Target, large ribosomal subunit protein uL29 from Actinomycetaceae: MAKGLTTAELDAMTDAELLEKLAESKKELFNLRFSAVTHRLEDSGRLREVRREIARIYTIKSEREKNIRTAPAAQ

Starting binder, an 85-residue miniprotein: SEEEKIEKIKEVLDQILSITGGNPENIMKMMRLNQKIKEATSLEEVREAAREMLRILDAIKREGDPDMDLVDPSIEELRRLIDQQ

This is the structural model for those sequences.
Amino acid sequence: MAKGLTTAELDAMTDAELLEKLAESKKELFNLRFSAVTHRLEDSGRLREVRREIARIYTIKSEREKNIRTAPAAQ
Amino acid sequence: SEEEKIEKIKEVLDQILSITGGNPENIMKMMRLNQKIKEATSLEEVREAAREMLRILDAIKREGDPDMDLVDPSIEELRRLIDQQ
């Protein structure tokens, strides 16, 4: 599993792409948490990275809603 | 309106669940609480669930989870929302 995307990479996404990424990251989070509950998770660092990526997505989303940050135009 | 407040609180609670740390037992508690929140239909039910979520988060912070700073902005927003009349 690749490490999470940077803030710059996420901010290059349109609002629609960002929401898709959020949904993907939440699915990965669920799988990682399930692995942790069943003691099958070998890389707890990845769980932390996914959590941090989701936090970045929510920050960008909030800033765009407040007009502090501008989304790229949809193509 | 009351429905807008309910939905906003639910949104913030979902954000918190998605970025919180904690051991698997606390995660399980929060997942069960989130299901209760999704089923809540009144502002008081949602506020009650939010207060319980805050108690769990306080426990996680006392355990010394280093990434709980990630949730601080959402926790402050939640406190603001449940204190509104």

The site is a mostly helical surface where the target's positively charged K26, R33, R48, R51 and R52 lie among nonpolar and aromatic residues, including F30, V37, I54, A55 and Y58. All structures and binding effects described here come from computation, not measurement. Every change is made in the binder and compared with the working design, the best so far.

## Round 1

Problem: Do S18->F and G21->A make the binder less effective?

Solution: Yes, it is predicted to be far less effective. S18, in helix 1, rests against target I54, while loop residue G21 grazes target R51. Added bulk may crowd this region, but the variant yields no reliable complex to show how.

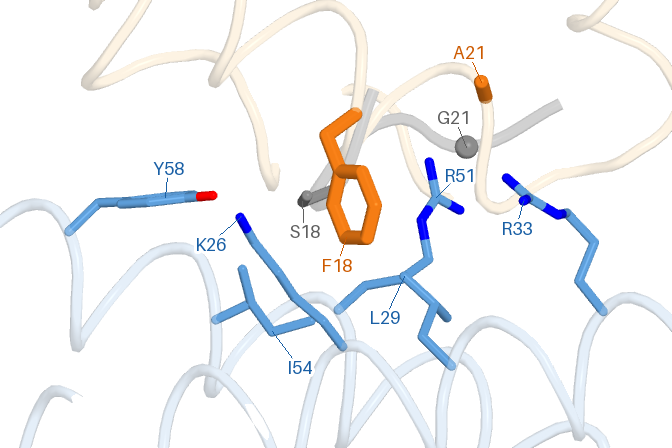
S18->F and G21->A near target I54 and R51, with old side chains gray, new ones orange and target residues blue. Only one of the repeated predictions is pictured each time, with dashes for its possible hydrogen bonds; a bond that most other predictions lack is treated as absent in the text.

## Round 2

Problem: Is the variant with D14->S and T20->S predicted to improve on the working design?

Solution: No, it is a step backward. In helix 1, D14's salt bridge to target K26 becomes a hydrogen bond, while loop position 20 keeps its backbone hydrogen bonds to target R33 and R51. Losing the charge pairing is a plausible cost.

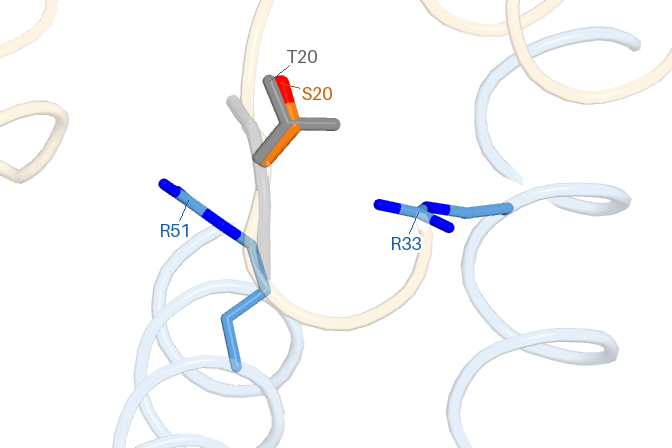
T20->S beside target R33 and R51.

## Round 3

Problem: Do D14->G and L70->D weaken binding?

Solution: Yes, predicted binding is weaker. Glycine gives up the salt bridge to target K26. In helix 4, L70 lies against target R52 and A55, whereas aspartate only brushes A55. Despite the nearby arginines, a negative charge seems a poor substitute for leucine's nonpolar surface.

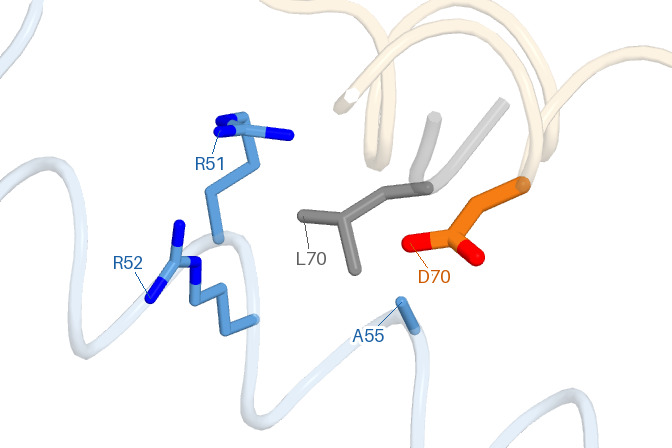
L70->D near target R51, R52 and A55.

## Round 4

Problem: After L17->F and D65->S, does the binder attach better?

Solution: Yes, it is predicted to attach better, and both changes enter the working design. Position 17, in helix 1, keeps its backbone hydrogen bond to target R33, and loop position 65 loses a faint touch on target R51. Binder P66 and D67 gain backbone hydrogen bonds to R51, although D67 loses its salt bridge there. The loop may settle more favorably, but neither change can be credited alone.

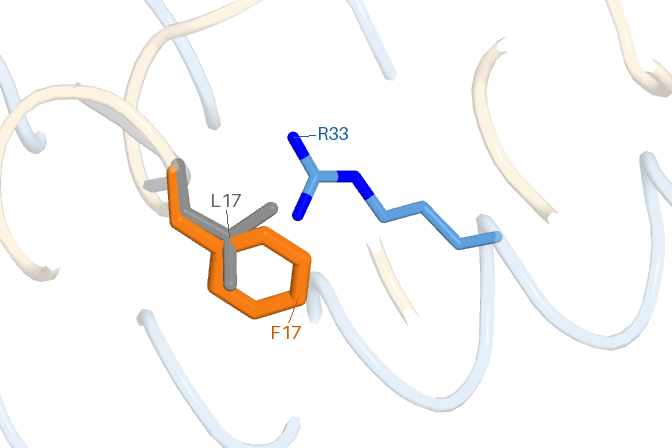
L17->F beside target R33.

## Round 5

Problem: Do G21->E and L70->F render the binder less effective?

Solution: Yes, far less effective in the prediction. E21 forms a salt bridge with target R33, and F70 lies against target R51 and A55, leaving R52. However, binder T20 loses its hydrogen bond to R51, and helix 2 residues I27 and M31 leave target R33 and F30. The new contacts apparently displace more useful ones.

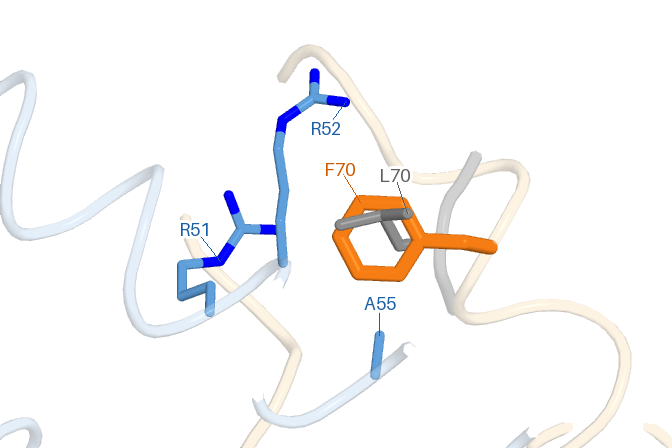
L70->F near target R51, R52 and A55.

## Round 6

Problem: Are G21->W and P66->Q predicted to be an improvement?

Solution: No, they are a large step backward. Tryptophan spreads across target R33, A36, L47 and R51, and loop position 66 keeps its backbone hydrogen bond to R51. Binder T20 loses its own bond to R51, and I19 leaves target Y58, suggesting that the ring pushes its neighbors out of place.

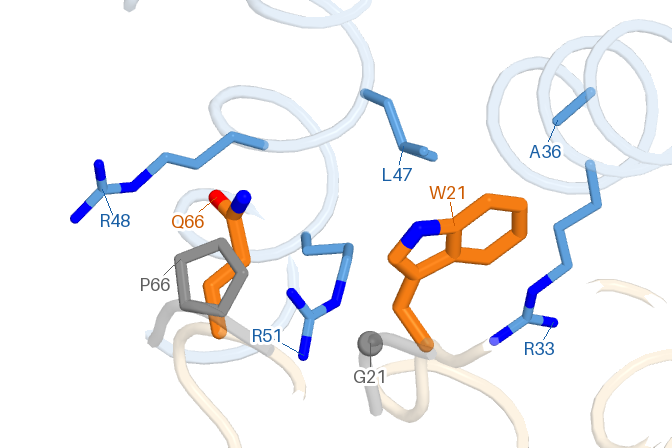
G21->W and P66->Q near target R33, A36, L47 and R51.

## Round 7

Problem: Do G21->Q and I27->A make this a weaker binder?

Solution: Yes, much weaker, as modelled. Q21 hydrogen-bonds to target R33 and meets L47 and R51, but alanine loses I27's contact with target R33 and V37, probably for lack of reach. Binder T20 and P66 lose their bonds to R51, and M31 leaves target F30.

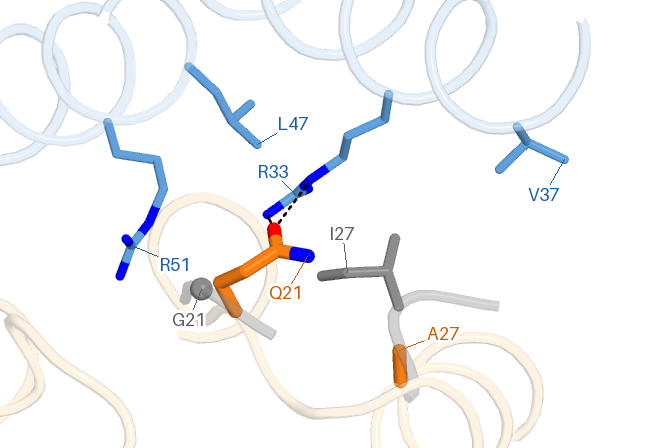
G21->Q and I27->A near target R33, V37, L47 and R51.

## Round 8

Problem: With T20->K and L70->V, does the binder attach better?

Solution: No, it is expected to attach far less well. K20 keeps the backbone bond to target R33 but not R51, and the shorter V70 has no lasting contact. Binder P24 reaches target R40, but P66 and D67 lose their bonds to R51, and D67 its salt bridge to R52. Lysine's positive charge may be unwelcome among these arginines.

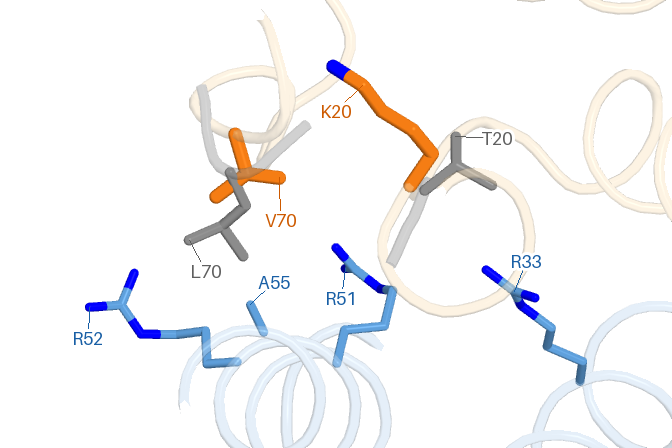
T20->K and L70->V near target R33, R51, R52 and A55.

## Round 9

Problem: Do I27->T and L70->G reduce the binder's effectiveness?

Solution: Yes, the predicted reduction is large. Threonine still meets target R33 and V37, but glycine leaves target R52 and A55 uncovered. Binder T20 and P66 also lose their bonds to target R51, so leucine may help steady the surrounding interface.

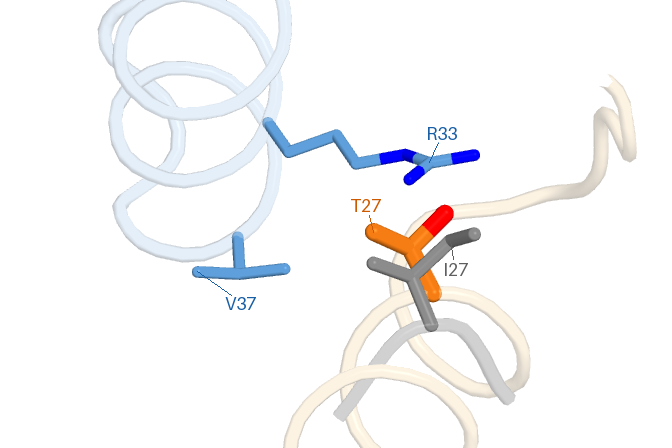
I27->T beside target R33 and V37.

## Round 10

Problem: Should Q15->E and G21->Y improve on the working design?

Solution: No, the prediction is a major setback. Position 15, in helix 1, stays against target Y58, while Y21 covers target R33, A36, L47 and R51. Binder T20 again loses its bond to R51, and I27 and M28 leave target R33 and V37. Position 21 may need glycine's small size or backbone flexibility.

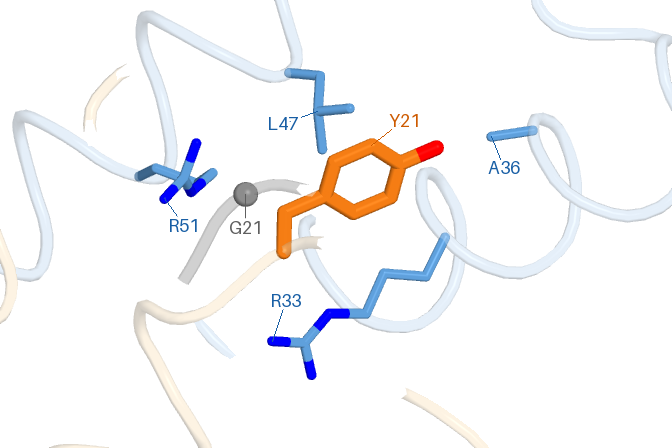
G21->Y near target R33, A36, L47 and R51.

## Round 11

Problem: Do D14->S and D67->A weaken the binder?

Solution: Yes, its predicted binding is far weaker. S14 again offers target K26 only a hydrogen bond. Loop residue D67 pairs with target R48 and R52, whereas alanine merely skims R51, and binder T20 and P66 lose their R51 bonds. Removing these acids probably leaves the target's positive charges poorly matched.

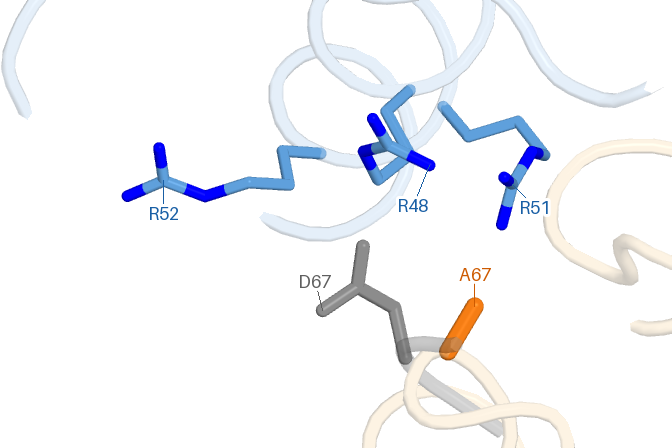
D67->A near target R48, R51 and R52.

## Round 12

Problem: After N23->T and D67->G, is attachment better?

Solution: No, it is predicted to be worse. Loop position 23 has no lasting target contact with either residue. G67 loses the salt bridges to target R48 and R52 but retains the backbone bond to R51. That may explain the milder setback than in round 11, although the accompanying changes differ.

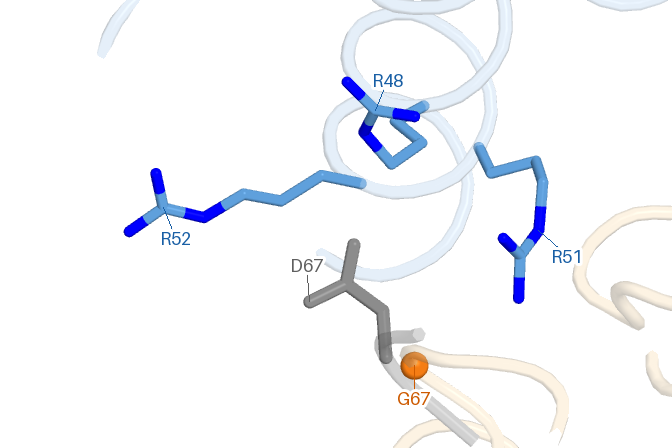
D67->G near target R48, R51 and R52.

## Round 13

Problem: Do S18->H and P66->N make the binder less effective?

Solution: No, it is predicted to be more effective, and both changes join the working design. Where serine only brushes its surroundings, histidine settles against target K26 and L29. N66 preserves the backbone bond to target R51. The ring's added contact is a plausible benefit, though it is not tested alone. Size cannot be the whole story, given phenylalanine's showing in round 1, albeit alongside G21->A.

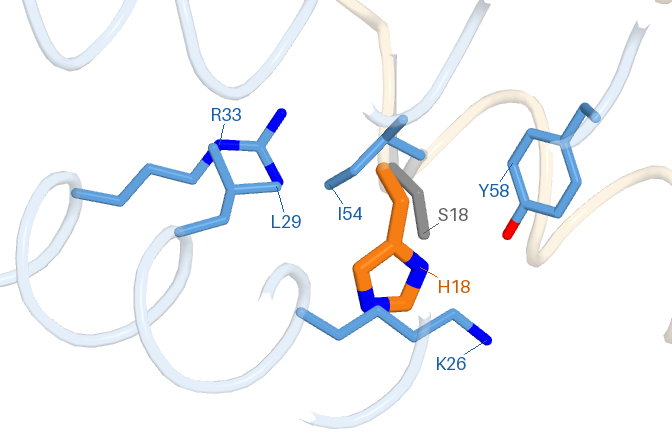
S18->H near target K26, L29, R33, I54 and Y58.

## Round 14

Problem: Is the variant with N66->Y and L70->Q a predicted improvement?

Solution: No, it falls far behind. Y66 loses the backbone bond to target R51, and polar Q70 retains target A55 but not R52. Binder D67 regains a salt bridge to R51, while T20 loses its bond there. The extra charge pair seems insufficient compensation.

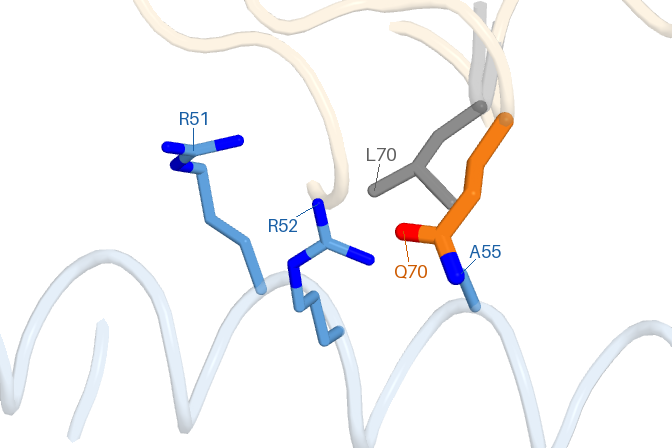
L70->Q near target R51, R52 and A55.

## Round 15

Problem: Do Q15->L and F17->E make binding weaker?

Solution: Yes, much weaker by prediction. L15 stays against target Y58, and E17 adds a salt bridge to target R33. Yet binder I19 leaves Y58, I27 leaves target V37, and T20 loses its bond to target R51. Binder E11 reaches Y58 but also approaches the like-charged target E65. Helix 1 appears to shift unfavorably.

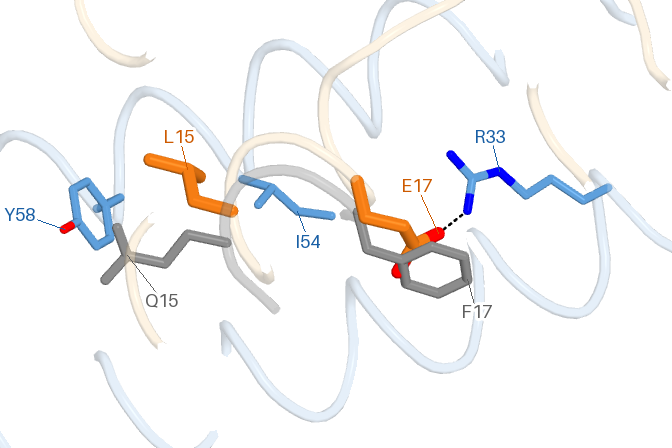
Q15->L and F17->E near target R33, I54 and Y58.

## Round 16

Problem: With D14->T and Q15->W, does the binder attach better?

Solution: No, predicted attachment is far poorer. Threonine lacks the charge that pairs with target K26, and tryptophan may be too large beside target Y58. No dependable binding arrangement emerges, so these explanations remain guesses.

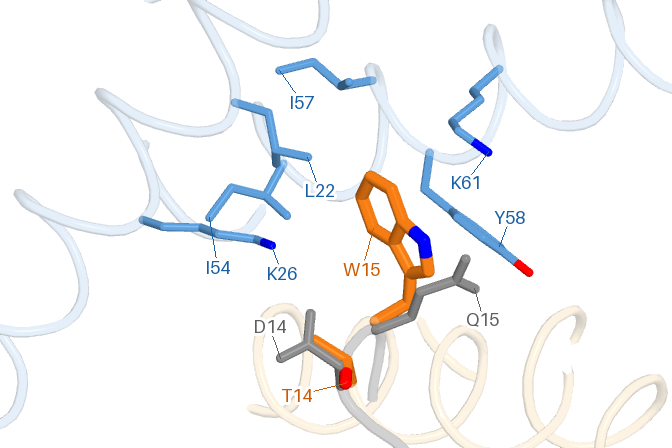
D14->T and Q15->W near target K26, I54 and Y58.

## Round 17

Problem: Do I19->F and M28->L leave the binder less effective?

Solution: Yes, far less effective, as computed. I19, in helix 1, fits against target I54, A55 and Y58 and makes a backbone bond to R51, while M28 meets target V37. Both replacements are nonpolar, hinting that shape matters, but the modelled complex is too uncertain to identify the cause.

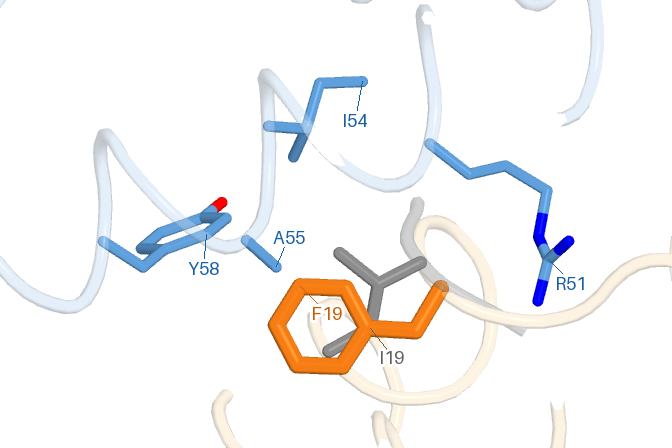
I19->F near target R51, I54, A55 and Y58.

## Round 18

Problem: Are H18->I and T20->Y expected to improve on the working design?

Solution: No, they are a large step backward. They remove the ring lying against target K26 and L29 and add bulk where the loop bonds to target R33 and R51. Either could disturb the fit, and the variant has no trustworthy placement on the target.

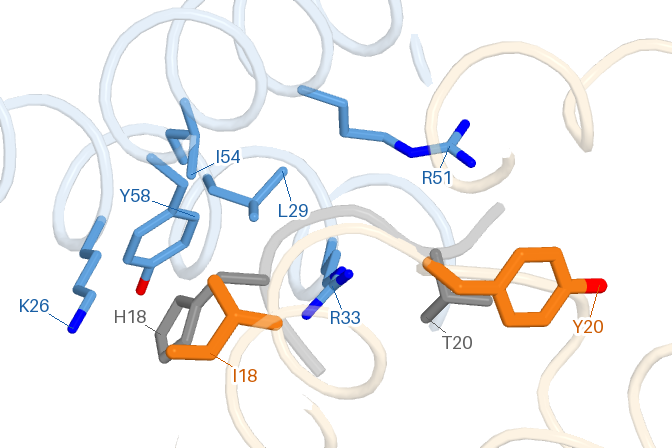
H18->I and T20->Y near target K26, L29, R33 and R51.

## Round 19

Problem: Do M68->R and L70->A make this a weaker binder?

Solution: Yes, it is predicted to be far weaker. In helix 4, position 68 loses its light touch on target R51, and A70 only grazes target A55. Binder D67 gains a salt bridge to R51, but it and N66 lose their backbone bonds there. Reduced packing and added positive charge may both contribute.

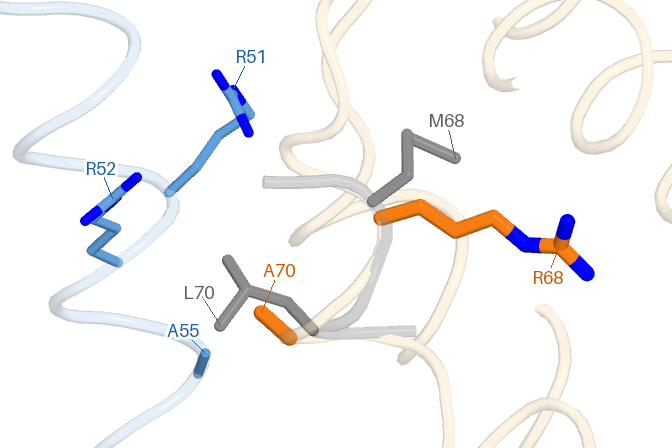
M68->R and L70->A near target R51, R52 and A55.

## What the target wants

The best design comes from round 13 and carries L17->F, S18->H, D65->S and P66->N. It is predicted to bind far better than the start, with a confidently modelled interface.

Final binder: SEEEKIEKIKEVLDQIFHITGGNPENIMKMMRLNQKIKEATSLEEVREAAREMLRILDAIKREGSNDMDLVDPSIEELRRLIDQQ

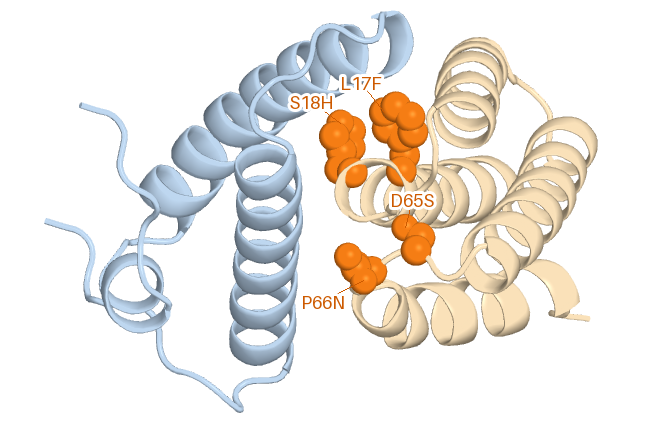
The final complex, with the target pale blue, the binder pale orange and side chains that differ from the start as orange spheres.

The predictions favor acids at binder positions 14 and 67, facing target K26 and target R48 and R52, respectively. They also favor backbone hydrogen bonds to target R51 from binder positions 19, 20, 66 and 67, and to target R33 from 17 and 20. Compact T20 and side-chain-free G21 appear to suit this network.

Around it, the favored packing puts binder Q15 on target Y58, H18 on K26 and L29, I19 on I54, A55 and Y58, and L70 on R52 and A55. Helix 2 supplies nonpolar P24, I27, M28 and M31 to the target surface around F30, R33 and V37.

Because the changes come in pairs, individual preferences are inferences. Still, the predictions argue against adding a side chain at binder position 21, enlarging 19 or 20, removing the acids at 14 and 67, replacing L70, or gaining a salt bridge at the expense of existing packing and backbone hydrogen bonds.